Mutating a minibinder against an HTH cro/C1-type domain protein

The target is an HTH cro/C1-type domain-containing protein from Streptomycetaceae.

Target sequence: MDDLSQLLQQTMRRRHLTPQAVADKTGIRTPRIRAFAEDGAEGPIRPTEEELSELAGALALPLQAVKAAARPKVTATAP

Starting minibinder: SEEERFIERLFRMAKEYIRENGLEVDERILREIRQGIRDHAQDVDPNDERMVRLLVAWIVRRVLRRQ

Co-folded model of the target and the binder:
């Protein structure tokens, strides 16, 4: 499973969605979408549970895959 | 307004960060930093000083990375 930034970039490219189009579909502000695509869940701007749900729906991705991609990397090996 | 005062506080912090780290910026880059602050000011709790400082540093570095 790719991290959140890779998942978002690949999916947006595959579906020809701009950050603005994703923002329109999710209700998430466009600058936040750009931040998630650039830094995923590892920057100071982290997606909320509701935002992850909206992203999964808008991008036609399984919610659990999106949640897994957003999971913080701690002591465990990459899933 | 309170929001405008917070944005100005963040911009002062950004200029301080630039000075402390010896970064070179011109007026165009400063305008981009100010815009990044406006874009993300609502993404942090104003009372969470640690996250505010992380956000400011992140904005400055991101703008410079794009140059």
């Amino acid at each position: 499973m790719d991290d959140l930034s890779q998942l978002l970039q690949q999916t947006m490219r595959r579906r020809h969605l701009t950050p603005q189009a994703v923002a329109d579909k999710t209700g998430i502000r466009t600058p936040r979408i750009r931040a998630f695509a650039e830094d995923g869940a590892e920057g100071p701007i982290r997606p909320t549970e509701e935002e992850l749900s909206e992203l999964a729906g808008a991008l036609a991705l399984p919610l659990q895959a999106v949640k897994a991609a957003a999971r913080p990397k701690v002591t465990a090996t990459a899933p | 307004s309170e929001e405008e005062r917070f944005i100005e506080r963040l911009f002062r912090m950004a200029k301080e960060y630039i000075r402390e780290n010896g970064l070179e910026v011109d007026e165009r880059i400063l305008r981009e930093i100010r815009q990044g602050i406006r874009d993300h000011a609502q993404d942090v709790d104003p009372n969470d000083e640690r996250m505010v400082r992380l956000l400011v540093a992140w904005i400055v570095r991101r703008v410079l990375r794009r140059q």

Every structure and binding outcome here is a computed prediction, not a measurement.

The first design makes two mutations in the binder, E32Q and Q42V. E32, in helix 2, has no lasting contact with the target, while loop residue Q42 lies against target R29 and hydrogen-bonds to it. The model suggests that the pair leaves affinity higher than before, so this becomes the baseline, the design to beat. Q32 makes no lasting contact either, and V42 touches R29 without the hydrogen bond. The contacts don't explain the gain.

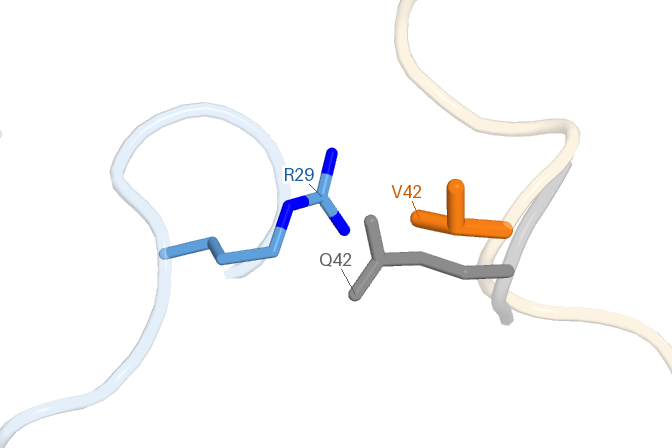
Q42V beside target R29, with the old side chain in gray, the new one in orange and the target in blue. Dashes in these pictures mark polar contacts in a single prediction; the text goes by what most predictions agree on, which may be fewer bonds.

Next come D39K and R65D. Binder D39, in helix 2, rests on target P31 and makes a backbone hydrogen bond with R29, while R65, in helix 3, forms a salt bridge with the target's own D39. With both applied, predicted binding is sharply reduced, and the baseline stands. The binder can't be placed with confidence. Either charge reversal could be responsible, though an aspartate at 65 would plausibly repel the former acidic partner.

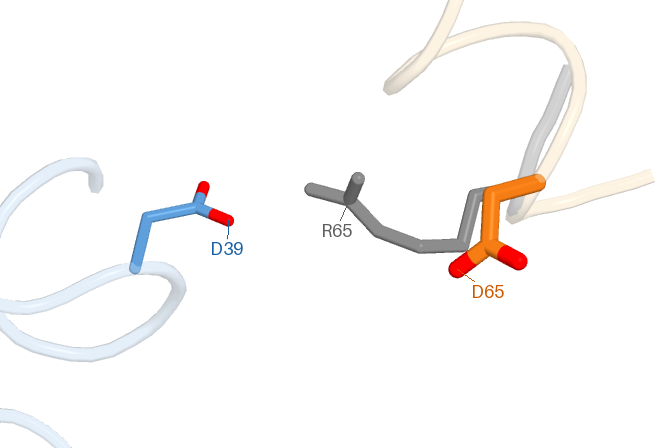
R65D near target D39, with the variant laid onto the earlier design's pose.

The third design combines D26N, H40Y and V42Q. Loop residue D26 has no stable partner, H40 in helix 2 sits against target P31 and I45, and V42 touches target R29. Set against the baseline, its modelled binding is superior, and all three mutations carry forward. Y40 keeps the histidine's contacts, reaches target A35 and hydrogen-bonds to the backbone of P31. Q42 regains its hydrogen bond, and N26 remains unengaged. The longer, hydroxyl-tipped aromatic is a likely contributor, although its effect isn't isolated.

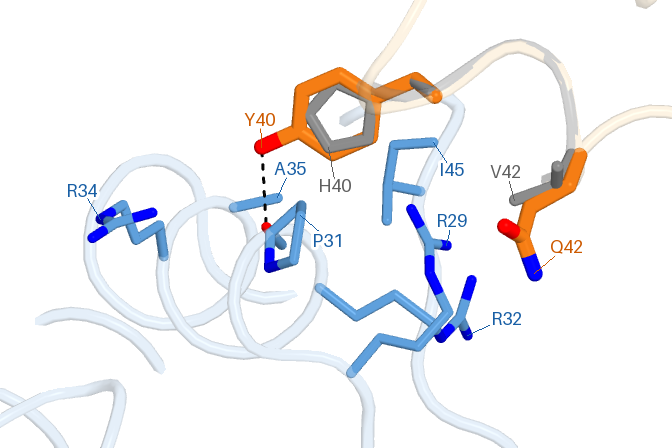
H40Y and V42Q with target residues including R29, P31, A35 and I45.

Y40L, R62Y and R66H replace that tyrosine and two helix 3 arginines that form salt bridges with target E38. Expected binding is far worse than the baseline's, and the mutations are dropped. No reliable bound structure emerges. Leucine lacks the tyrosine's hydroxyl, and neither tyrosine nor histidine offers a dependable positive charge, so several polar links probably go at once.

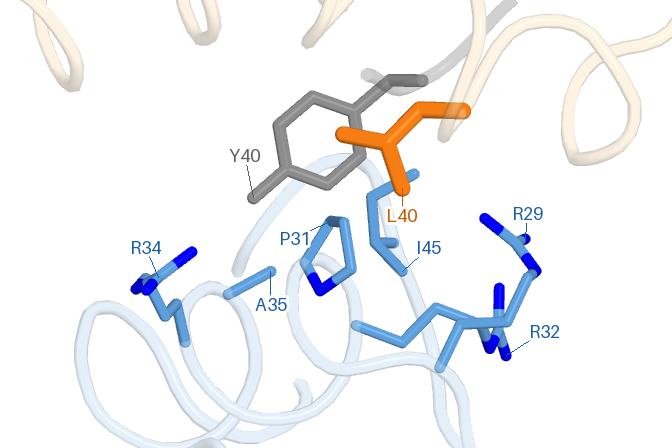
Y40L with target residues including P31, A35 and I45.

Q42M and L54P alter the glutamine bonded to target R29 and a helix 3 leucine that just grazes target P44. The prediction is that they make the binder bind worse, so neither is kept. M42 touches R29 without a hydrogen bond, and P54 still only brushes P44. Since the valine design did well without that bond, the likelier culprit is proline, which disrupts a helix's backbone hydrogen bonding.

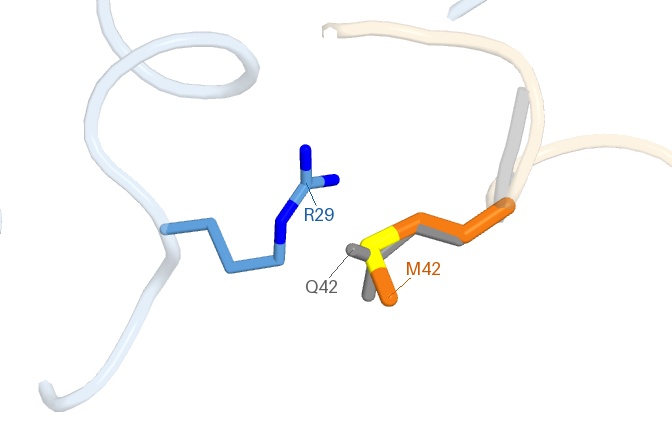
Q42M beside target R29.

M51F and R65Q both fall in helix 3, where M51 leans on target P44 and R65 pairs with target D39. The model puts affinity much lower than before, and the baseline is unchanged. F51 still meets P44, but Q65 finds no lasting partner. The missing salt bridge probably matters, and the rigid ring at 51 may add a cost of its own.

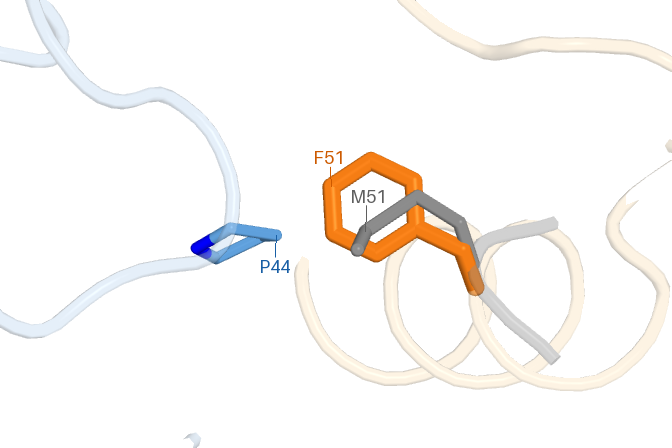
M51F beside target P44.

Another design brings in three aromatics with Q42W, L54Y and W58Y. Q42 bonds to target R29 and L54 skims P44. W58, in helix 3, covers target A35, D39, P44 and I45 and hydrogen-bonds to that aspartate. With these applied, binding is predicted to be greatly reduced, and the design is set aside. W42 loses hold of R29, and Y58 keeps the hydrogen bond but no longer reaches A35. Y54 settles against target G43 and P44, and binder L55 picks up P44 too. The extra packing apparently can't make up for the losses.

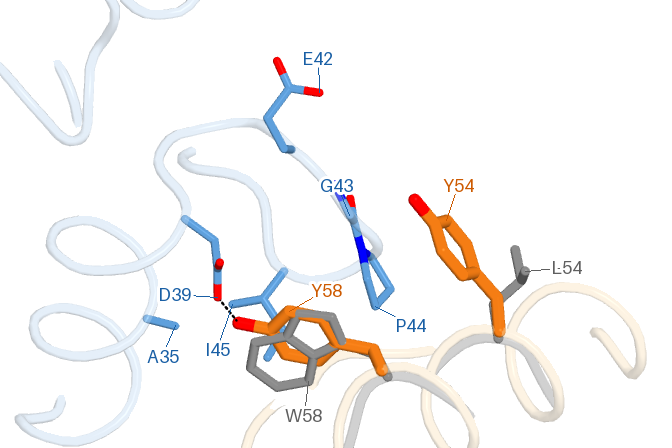
W58Y and L54Y with target residues including A35, D39, G43, P44 and I45.

L55P, W58R and R62F run along helix 3, where L55 contacts target I45, W58 spans the patch from A35 to I45, and R62 pairs with E38. Compared with the baseline, the variant's computed binding is far inferior, so it goes no further. The model finds no convincing way to dock it. A proline in the helix, a charge in place of a broad ring and a lost salt bridge could each contribute.

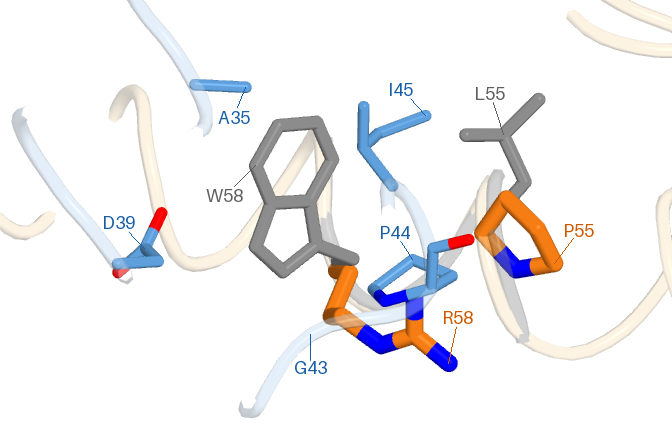
W58R and L55P laid onto the earlier design's pose, near target A35, D39, G43, P44 and I45.

The next pair is Y40Q and D43W. Y40 lies across target P31, A35 and I45, while loop residue D43 forms salt bridges with target R29 and R32 and presses against R32 and I45. Predicted binding is much worse than that of the baseline, which stays. The bound arrangement is uncertain, but glutamine offers less packing surface than tyrosine, and tryptophan has no charge to attract the arginines, so both may hurt.

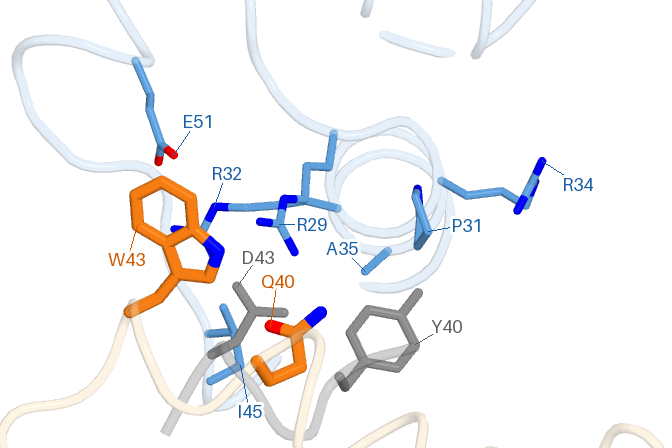
Y40Q and D43W with target residues including R29, P31, R32, A35 and I45.

D43Y and L54A change the same arginine-binding aspartate and the leucine at the edge of target P44. The computed verdict is that they make the binder bind far worse, and both are discarded. Again there is no trustworthy complex to inspect. Because L54 makes so little contact, losing the negative charge at 43, or adding bulk there, is the more plausible cause.

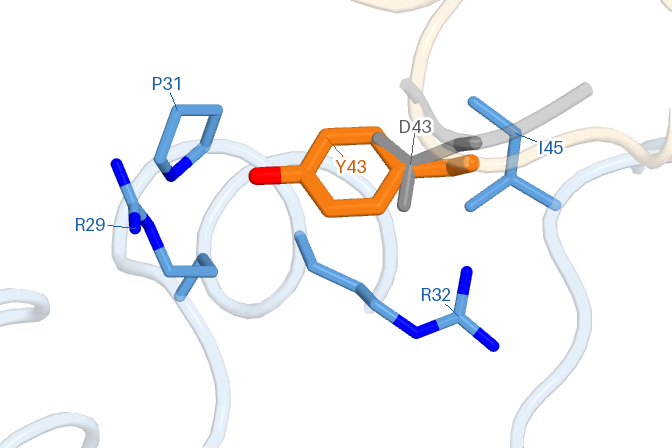
D43Y with target R29, P31, R32 and I45.

D39E and Y40R change neighbours in helix 2. Both old residues touch target P31, with D39 also bonding to R29 and Y40 reaching A35 and I45. The model suggests that affinity ends up far lower, so the baseline holds. R40 touches A35 and I45 and forms salt bridges with target E38 and D39, but binder E39 sits near the like charge of E38, and neither keeps P31. Elsewhere, W58 trades target A35 and I45 for G43, R62 gains a hydrogen bond to the E38 backbone, and R65 loses its salt bridge. The new charge pairs seem to come at the expense of the existing fit.

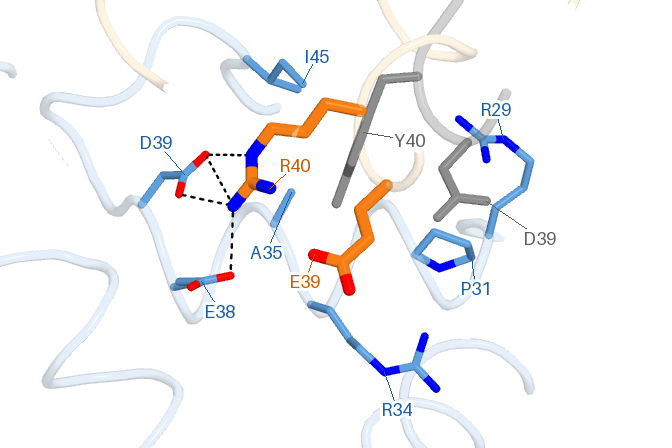
Binder Y40R and D39E with target residues including P31, A35, E38, D39 and I45.

In helix 3, L55F and R65N replace the leucine against target I45 and the arginine paired with target D39. With these in place, modelled binding is reduced, and neither is adopted. F55 still contacts I45, whereas N65 has no consistent partner. As with glutamine at this position, the lost salt bridge is a reasonable suspect.

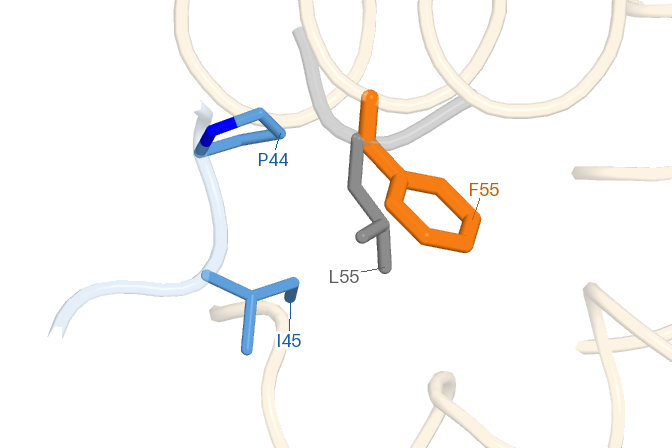
L55F beside target P44 and I45.

R65Y and R66K swap the arginines that pair with target D39 and E38, respectively. Set against the baseline, this variant has inferior predicted binding and is left behind. Y65 makes no lasting contact, K66 pairs with D39 instead of E38, and binder L55 slips off target I45. One lysine apparently can't cover for two arginines.

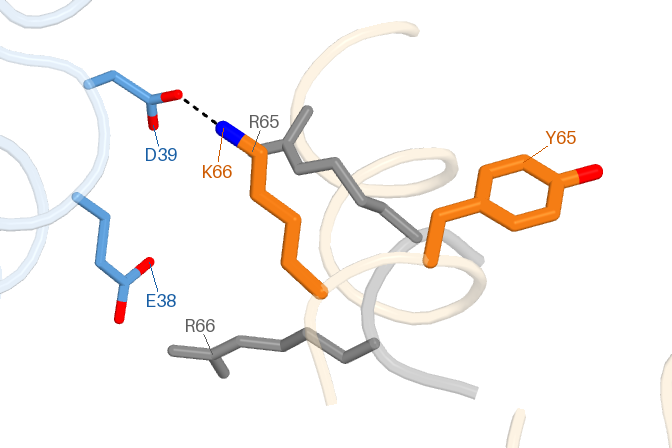
R66K and R65Y beside target E38 and D39.

R28E, Q42E and L54R each change a charge. R28, in helix 2, has no stable target contact, Q42 hydrogen-bonds to target R29, and L54 grazes P44. Expected binding is about on par with that of the baseline, which is retained. E42 lies against R29 and now forms a salt bridge with it, E28 remains unengaged, and R54 only brushes target E42 and P44. The salt bridge may be worth little more than the hydrogen bond, or the mutations may offset one another.

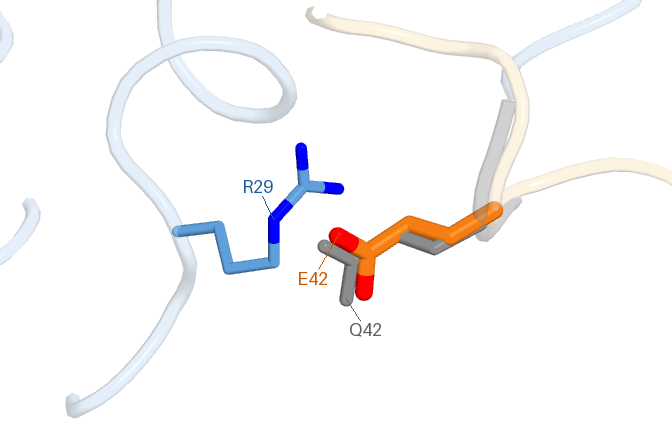
Q42E beside target R29.

L54I and R66K revisit the leucine that skims target P44 and an arginine paired with target E38. The prediction is that they make the binder bind better, and this becomes the baseline. I54 now packs against P44, and K66 keeps the E38 salt bridge, this time with R65 still beside it. Isoleucine's branching may suit the proline ring better, though neither mutation is tested alone.

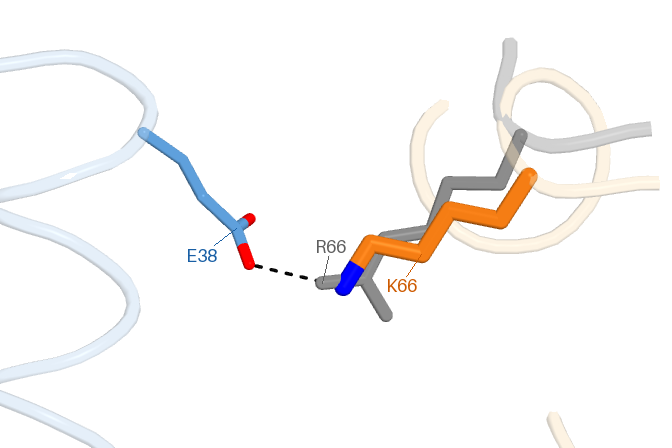
R66K beside target E38.

D39N and L55S alter the binder aspartate that meets target R29 and P31 and the leucine resting on target I45. The model suggests that they leave affinity far lower, so neither is kept. No dependable placement is found. Serine probably gives up the hydrophobic contact, and asparagine removes a negative charge near R29, which may also matter.

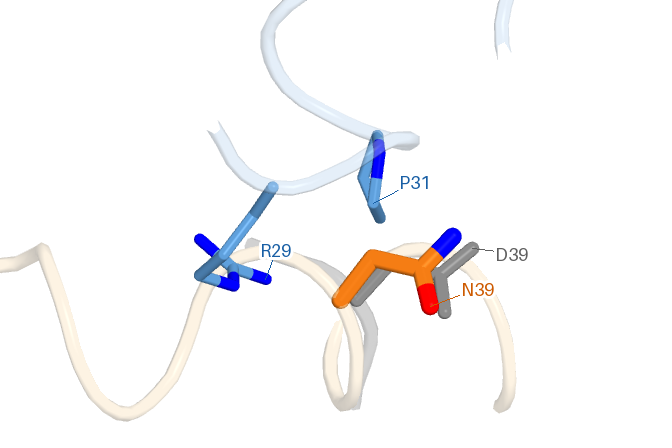
Binder D39N near target R29 and P31, with the variant laid onto the earlier design's pose.

The best design overall is the one that introduces L54I and R66K, on top of D26N, E32Q and H40Y. It is predicted to bind far better than the starting minibinder, with a confidently modelled interface.

Final sequence: SEEERFIERLFRMAKEYIRENGLEVNERILRQIRQGIRDYAQDVDPNDERMVRILVAWIVRRVLRKQ

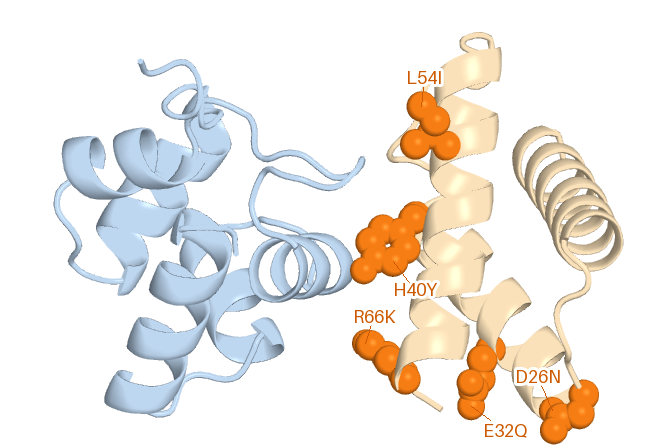
The whole final complex, with the target in pale blue, the binder in pale orange and side chains that differ from the start as orange spheres.

Against this target, the predictions favor a hydrophobic centre flanked by complementary charges. In the centre, binder Y40 and W58 cover target P31, A35, P44 and I45, each combining an aromatic surface with a hydrogen bond. Aliphatic side chains, I54 and L55, complete the packing against P44 and I45.

On one flank, target R29 and R32 are best met by aspartates at binder positions 39 and 43. Position 42 is more forgiving, with glutamine, valine and glutamate all appearing in designs that hold or improve predicted binding. On the other flank, target E38 and D39 call for positive charges at 62, 65 and 66, and lysine serves at 66 when R65 remains.

Since every design changes several residues, these preferences are inferences. They argue against prolines in helix 3, bulky aromatics at 43, replacing Y40 or W58, and removing the charges that pair with either flank. Extra contacts are not favored when they come at the cost of these.